User: The target is an XRE family transcriptional regulator from Chloroflexota.

Target sequence: MRARLTERETNDLVFELEERKYGRRFTSMELAQKANVSLDDVNRVENQIPIEDAQVVGRIARALGVRPELLRKIAGCEEMSNDELNQLHACLRQPEGEAAPECAQIGLG

Starting antibody Fv, numbered sequentially along each chain: VH: EVQLVESGGGLVRPGRSLRLSCTVSGFTPNFPAMSWVRQAPGKGLEWISFIRSKSDGGTKEYAASVKGRFTISRDDSKNIAYLQMNSLKTEDTAVYYCTRAKKIRGSDFYYYYLYVWGQGTTVTVSS VL: DIQMTQSPSSLSASVGDRVTITCRTSQDIGYILAWYQQKPGKAPKLLIFDADSLETGVPSRFSGSGSGTVFTLTISSLQPEDFAAYYCQQAGNFPWTFGQGTRLEIK

In silico complex, binder last:
């Protein structure tokens, strides 16, 4: 079954990606600084508002350690299957750099 | 693009009730936190009510001037926010704006800004 | 409740001028402050949030600064379409409160 993520699921995944890559949760401003984007750009991801600028999406995705295509799904702008979501959660329990090859297939770096 | 359209305004006598609706259209994968802000003729803006998203528990906040008389609510299946206004007073005469909030992560708490506004609906309370 | 006092309450300026509007708060609100523009007969529009962050689509001639109890909105080169009322709002504590507004008229 494919569905868009809820606001809570989006926010929880962003937090989990930050914890995985940096060992802590960021404020919105800290993520914007890390990604070298505006605060409004980060707020769009967290509030599930589409971002038209592919470079901005790419910068946030890089900061969170995901491919841009996965970021769009995490932000609720594209649908994600239950299988994709379950696999993403399984992959996020693995440390960055130690994840199985199938995790790269879903867009987790 | 998300659009907000308020309805339900009109002329009523003091002590009566009105229900305002705010219909959200456009791309909105989830129904977010919503707020009502009013503006009396020739006056500034006054925040009056706020309701959090369903994911955040749907909790409500009110300005003292309306608490106990007004009730904010939401119907997530229809993407509609409501403002039930009871015991209306002449002081409630205003344009009522529905607003969509965006949520921001602070260090210890979430906070909000009102980033989309409807065109407003006019409520006139006159004897 | 946190009182928000804007100055000036009204202002006339020419196209091309630099305009500054000040918002003072009765309590320290950190940086959780927004600025709104409202043109006659229209709904308010968010310009700036978190004191200095520009909302998408807002022209770069608008900027904000400040923290604590004093905040400013600056228009670096005033344009004819900037004729409007401007409001500050604190968003850190309920009840959320707005300044009384500043009416900007273009000479």
């Amino acid at each position: 079954m494919r569905a868009r993520l809820t606001e809570r699921e989006t926010n929880d995944l962003v937090f989990e990606l930050e914890e995985r890559k940096y060992g802590r949760r960021f404020t919105s401003m800290e993520l914007a600084q890390k990604a070298n984007v505006s605060l409004d750009d980060v707020n769009r991801v967290e509030n599930q508002i589409p971002i038209e600028d592919a470079q901005v999406v790419g910068r946030i995705a890089r900061a969170l350690g995901v491919r841009p295509e996965l970021l769009r799904k995490i932000a609720g702008c594209e649908e994600m299957s239950n299988d994709e979501l379950n696999q993403l959660h399984a992959c996020l329990r693995q440390p960055e750099g130690e994840a199985a090859p199938e995790c790269a297939q879903i867009g987790l770096g | 693009e998300v659009q907000l359209v308020e309805s339900g305004g009109g002329l009523v006598r003091p002590g009566r009730s009105l229900r305002l609706s705010c219909t959200v259209s456009g791309f909105t994968p989830n129904f977010p936190a919503m707020s009502w802000v009013r503006q009396a003729p020739g006056k500034g803006l006054e925040w009056i009510s706020f309701i959090r998203s369903k994911s955040d528990g749907g909790t409500k906040e009110y300005a003292a001037s309306v608490k106990g008389r007004f009730t904010i609510s939401r119907d997530d299946s229809k993407n509609i926010a409501y403002l039930q206004m009871n015991s209306l007073k002449t002081e409630d005469t205003a344009v009522y704006y529905c607003t969509r909030a965006k949520k921001i992560r602070g260090s210890d708490f979430y906070y909000y800004y009102l980033y989309v506004w409807g065109q407003g609906t006019t409520v006139t309370v006159s004897s | 409740d946190i009182q928000m006092t804007q100055s000036p309450s009204s202002l006339s300026a020419s196209v091309g001028d630099r305009v500054t509007i000040t918002c003072r708060t009765s309590q320290d609100i950190g940086y959780i402050l927004a600025w709104y523009q409202q043109k006659p007969g229209k709904a308010p529009k968010l310009l700036i949030f978190d004191a200095d962050s520009l909302e998408t689509g807002v022209p770069s001639r608008f900027s904000g600064s400040g923290s604590g109890t004093v905040f400013t909105l600056t228009i670096s080169s005033l344009q004819p379409e900037d004729f409007a009322a401007y409001y500050c709002q604190q968003a850190g504590n309920f009840p959320w409160t707005f300044g009384q507004g500043t009416r900007l008229e273009i000479k």

Advisor: Every structure here is modeled, and every binding effect is a prediction rather than a measurement.

User: What does serine in place of heavy-chain Arg100 do?

Advisor: It is predicted to weaken binding greatly. This CDR-H3 arginine only grazes target Asn47, yet with serine the antibody cannot be placed confidently on the target. So faint a contact does not explain the loss.

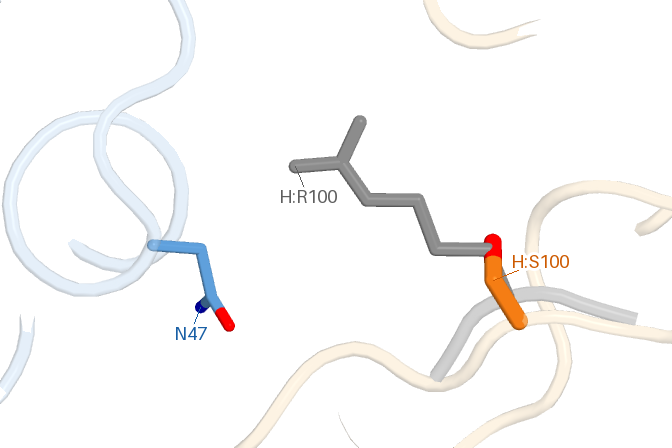
Serine in place of heavy-chain Arg100 near target Asn47, with the old side chain gray, the new one orange and target residues blue. The close-ups each come from a single predicted structure, whose polar contacts are dashed; some don't hold up in repeat predictions, and the text doesn't count them.

User: And leucine in place of heavy-chain Ser53?

Advisor: That is expected to hurt. The CDR-H2 serine hydrogen-bonds to target Glu7, whereas leucine merely rests against it, and heavy-chain Lys103 loses its salt bridge to the same glutamate. Glu7 probably prefers a polar neighbor here.

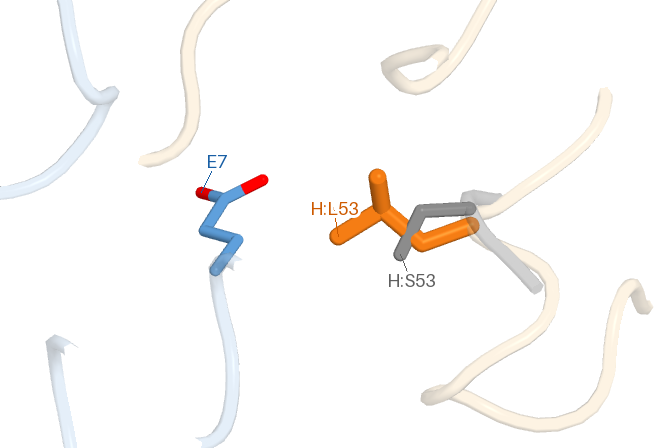
Leucine in place of heavy-chain Ser53, beside target Glu7.

User: What about leucine in place of heavy-chain Ser55?

Advisor: This edit is predicted to be very harmful. Serine, also in CDR-H2, brushes target Thr6, Glu7 and Arg8, while the leucine design has no reliable modeled placement. There may be too little room for a bulky group.

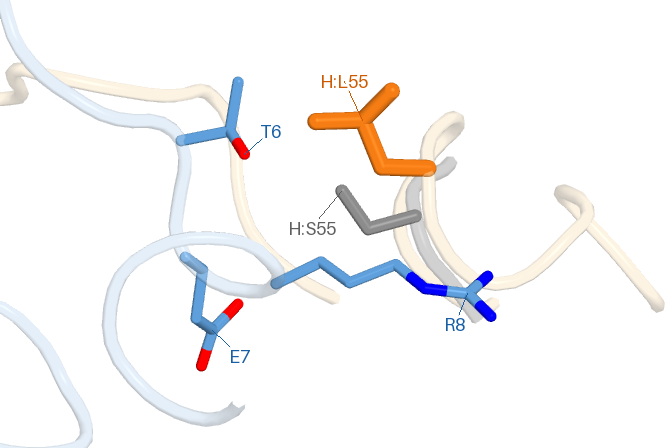
Leucine in place of heavy-chain Ser55, with target Thr6, Glu7 and Arg8.

User: How does asparagine in place of heavy-chain Tyr110 fare?

Advisor: It is predicted to be harmless but no better, so the parent sequence stays. The CDR-H3 tyrosine hardly reaches target Arg25, and asparagine finds no lasting partner, suggesting a peripheral position.

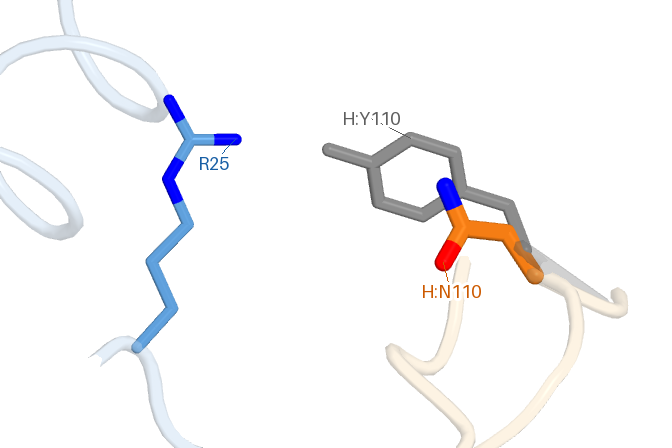
Asparagine in place of heavy-chain Tyr110, with target Arg25.

User: What happens with lysine in place of light-chain Glu55?

Advisor: It is predicted to strengthen binding, and this design becomes the parent sequence. The CDR-L2 glutamate holds a negative charge close to target Asp40. Lysine only skims that aspartate, so relief of repulsion is the likely benefit. Heavy-chain Arg100 also gains a hydrogen bond to the backbone of target Asn47 and settles against target Ile49.

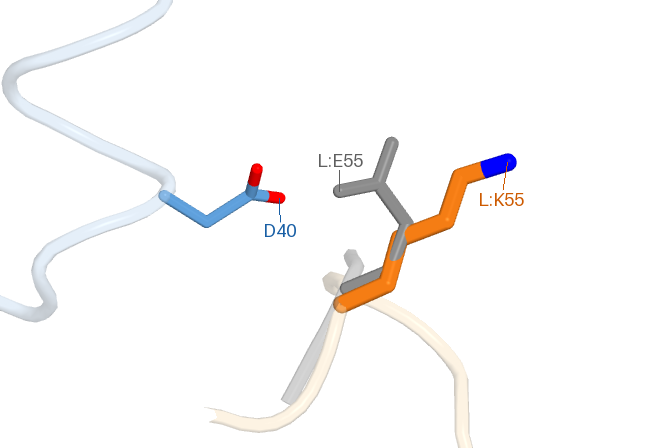
Lysine in place of light-chain Glu55, near target Asp40.

User: And tyrosine in place of heavy-chain Lys102?

Advisor: This is expected to help, and it joins the parent sequence. In CDR-H3, tyrosine trades lysine's salt bridge with target Asp40 for a hydrogen bond, keeping the bond to that residue's backbone and the packing against target Asn43, Asn47 and Ile49. Elsewhere, heavy-chain Asp56 pairs with target Arg8, and heavy-chain Lys103 hydrogen-bonds to target Asn11. An uncharged polar group may suit this spot better.

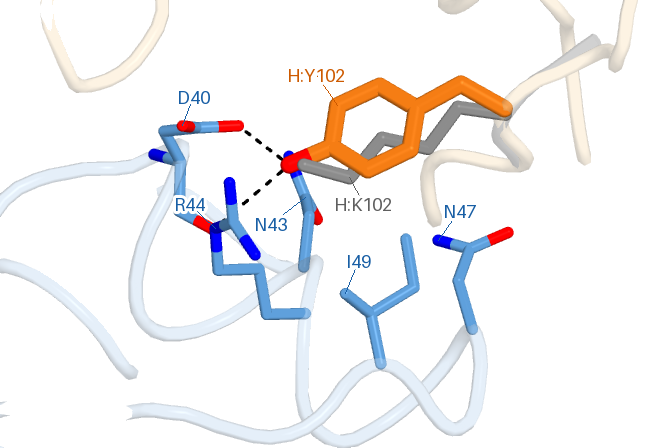
Tyrosine in place of heavy-chain Lys102, among target Asp40, Asn43, Arg44, Asn47 and Ile49.

User: What does asparagine in place of heavy-chain Tyr115 do?

Advisor: Predicted binding is about the same, so tyrosine stays. This CDR-H3 residue hydrogen-bonds to target Asp40 and Arg44 and lies against Asp40 and Ile49; asparagine keeps none of that. Compensation may come from light-chain Lys55, which forms a salt bridge with target Asp40, and heavy-chain Arg100, which adds a hydrogen bond to target Asn47.

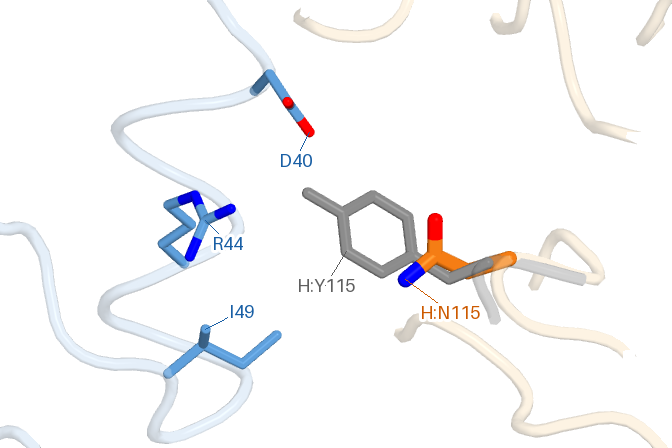
Asparagine in place of heavy-chain Tyr115, with target Asp40, Arg44 and Ile49.

User: How about valine in place of heavy-chain Lys103?

Advisor: It is expected neither to help nor to hurt, and is not kept. Valine gives up lysine's salt bridge with target Glu7 and hydrogen bond to target Asn11, but still touches Glu7 and bonds through its own backbone to target Asn47. The charge at this CDR-H3 position seems dispensable.

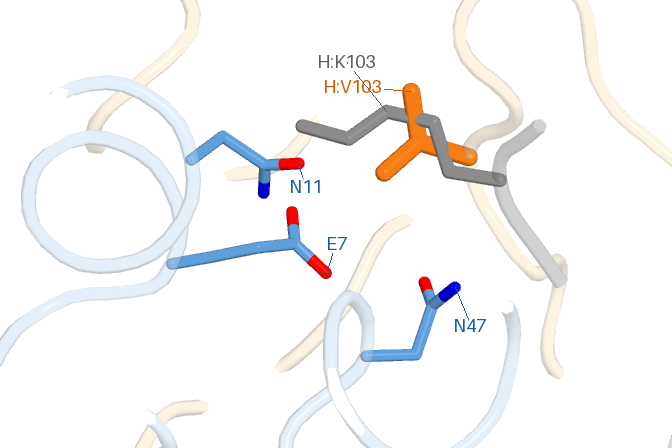
Valine in place of heavy-chain Lys103, with target Glu7, Asn11 and Asn47.

User: And leucine in place of light-chain Lys55?

Advisor: The edit is predicted to be harmless, with no gain, so lysine remains. Both side chains scarcely meet target Asp40, though with leucine heavy-chain Tyr115 loses its hold on that aspartate. A neutral residue doing as well supports the idea that removing glutamate's negative charge matters more than adding a positive one.

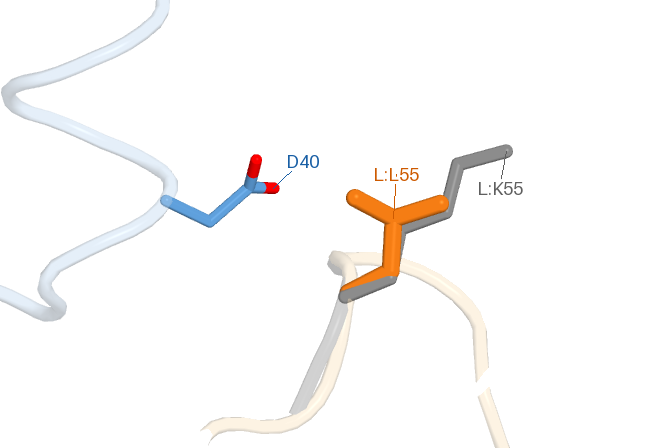
Leucine in place of light-chain Lys55, near target Asp40.

User: What comes of phenylalanine in place of heavy-chain Ile104?

Advisor: Binding is expected to stay about level, and the parent sequence is unchanged. The CDR-H3 isoleucine leans on target Asn43, and the larger ring reaches target Leu39 as well. However, heavy-chain Tyr102 loses its hydrogen bonds to target Asp40, perhaps cancelling the extra packing.

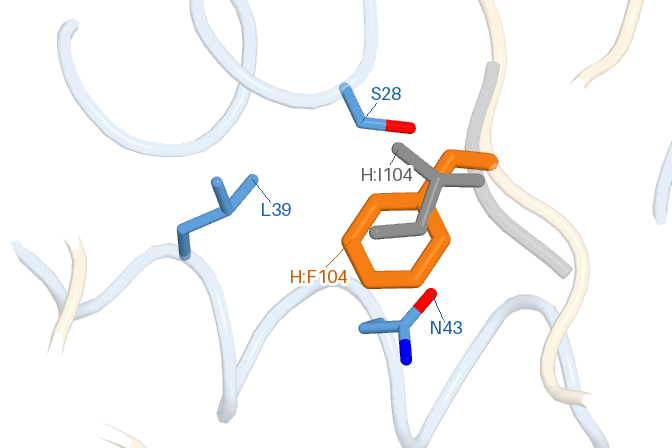
Phenylalanine in place of heavy-chain Ile104, with target Ser28, Leu39 and Asn43.

User: What does serine in place of heavy-chain Arg100 do in the current parent sequence?

Advisor: Again it is expected to hurt badly. Arginine now hydrogen-bonds to the backbone of target Asn47 and lies against target Ile49, while serine makes no stable contact. Heavy-chain Ser55 and Asp56 also lose their bonds to target Arg8, as does heavy-chain Lys103 to target Asn11. Since the edit is harmful even when arginine has little direct contact, this residue may help organize the binding loops.

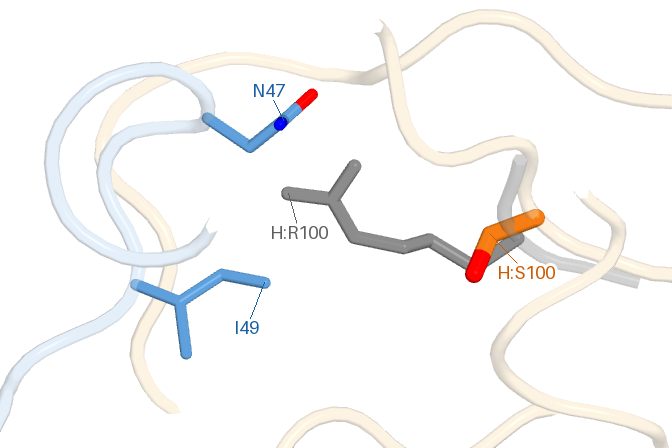
Serine in place of heavy-chain Arg100, with target Asn47 and Ile49.

User: And leucine in place of heavy-chain Pro29?

Advisor: It is predicted to weaken binding. The CDR-H1 proline nestles against target Arg4, Gln48 and Gly76, and leucine retains only Arg4. Heavy-chain Phe27 also slips off target Cys77, and heavy-chain Tyr102 loses its hydrogen bonds to target Asp40. Proline's compact, rigid ring probably shapes the loop to fit.

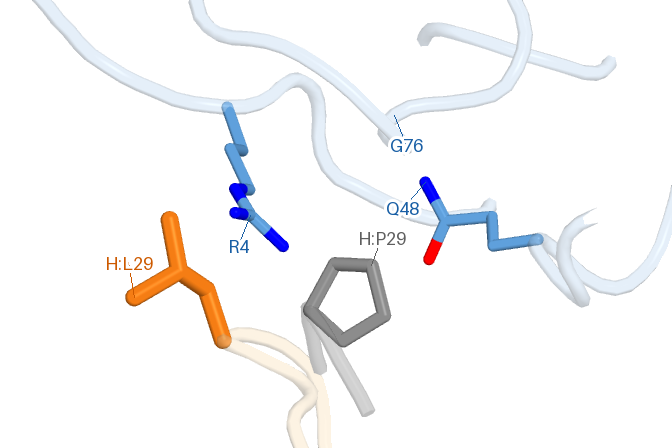
Leucine in place of heavy-chain Pro29, with target Arg4, Gln48 and Gly76.

User: What about glycine in place of heavy-chain Ser55?

Advisor: That is predicted to be harmful. In this parent sequence, serine touches target Arg8 and hydrogen-bonds to its backbone; glycine offers Arg8 only a bond from its own backbone. Together with the leucine design, this suggests the position needs a small polar side chain.

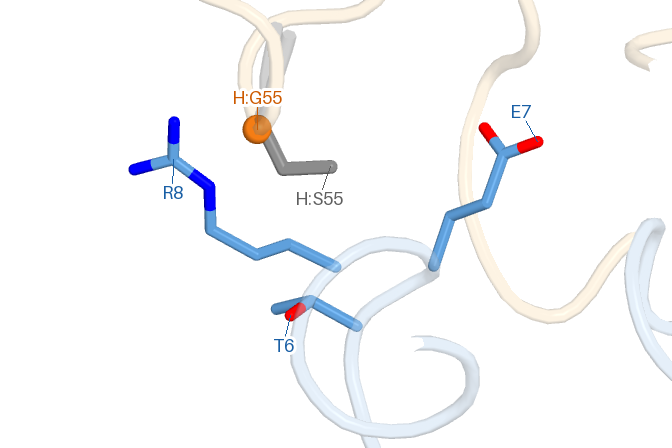
Glycine in place of heavy-chain Ser55, with target Thr6, Glu7 and Arg8.

User: How does threonine in place of heavy-chain Tyr102 fare?

Advisor: Threonine is predicted to be helpful and enters the parent sequence. It gives up tyrosine's contacts with target Asp40 and Ile49, stays against Asn43 and Asn47, and adds a hydrogen bond to Asn43. A short hydroxyl side chain may fit these amides better. Still, heavy-chain Asp56 and Lys103 lose their salt bridges to target Arg8 and Glu7, so the contacts only partly explain the gain.

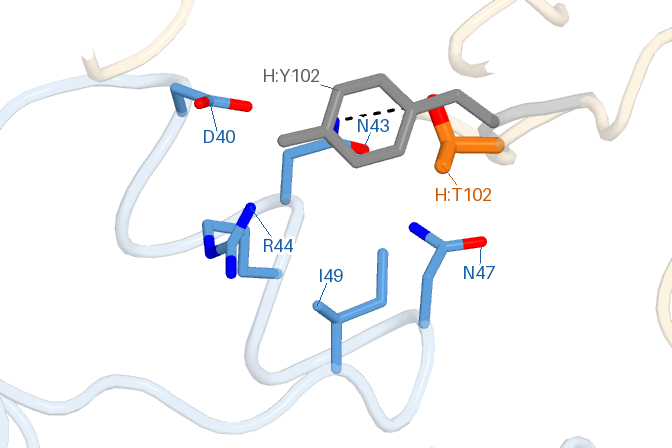
Threonine in place of heavy-chain Tyr102, among target Asp40, Asn43, Arg44, Asn47 and Ile49.

User: And aspartate in place of heavy-chain Asn30?

Advisor: Little change in binding is predicted, so asparagine stays. In CDR-H1, it hydrogen-bonds to target Gln48 and the backbone of target Leu5, and touches target Thr6. Aspartate rests against target Thr6 and Glu7, bonds to the Glu7 backbone, and holds Gln48 through its own backbone, apparently an even exchange.

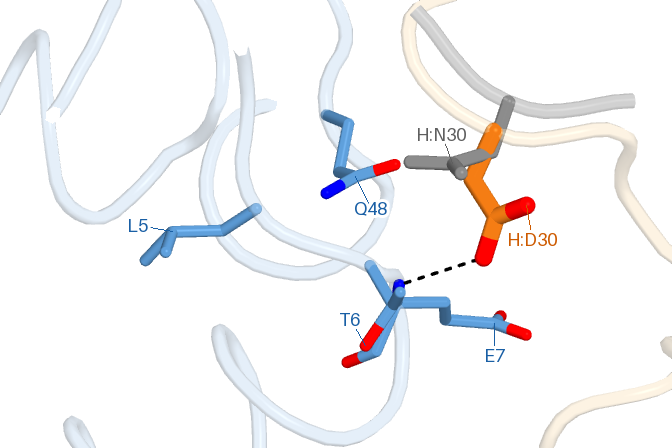
Aspartate in place of heavy-chain Asn30, with target Leu5, Thr6, Glu7 and Gln48.

User: Which design is best overall?

Advisor: The one with lysine in place of light-chain Glu55 and threonine in place of heavy-chain Lys102. Together these edits are predicted to strengthen binding greatly over the start.

Final sequence: VH: EVQLVESGGGLVRPGRSLRLSCTVSGFTPNFPAMSWVRQAPGKGLEWISFIRSKSDGGTKEYAASVKGRFTISRDDSKNIAYLQMNSLKTEDTAVYYCTRATKIRGSDFYYYYLYVWGQGTTVTVSS VL: DIQMTQSPSSLSASVGDRVTITCRTSQDIGYILAWYQQKPGKAPKLLIFDADSLKTGVPSRFSGSGSGTVFTLTISSLQPEDFAAYYCQQAGNFPWTFGQGTRLEIK

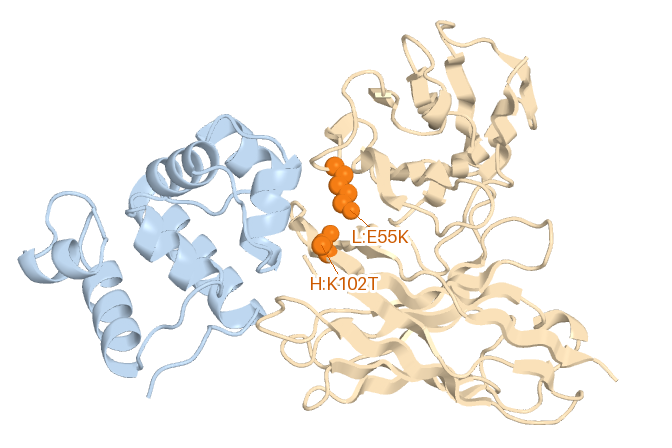
The whole final complex, with the target pale blue, the antibody pale orange and side chains that differ from the start as orange spheres.

User: What does this target want from a binder?

Advisor: The predictions favor a CDR-H3 fitted against target Asn43, Asn47 and Ile49, with arginine at heavy-chain position 100 and a small, uncharged hydrogen-bonding residue at 102. Near target Asp40, they favor lysine or leucine over glutamate at light-chain position 55. They also favor heavy-chain Pro29 against target Arg4, Gln48 and Gly76, and small polar serines at heavy-chain positions 53 and 55 beside target Glu7 and Arg8.

In the model, heavy-chain Arg105 forms salt bridges with target Glu18 and Glu46, and light-chain Phe49 covers target Leu39 and Asp40, though no edit tests either. Heavy-chain positions 30, 103, 104, 110 and 115 tolerate the replacements tried without improving.

The predictions argue against a negative charge at light-chain position 55, leucine at heavy-chain positions 29, 53 or 55, glycine at heavy-chain position 55, and shortening heavy-chain Arg100 to serine.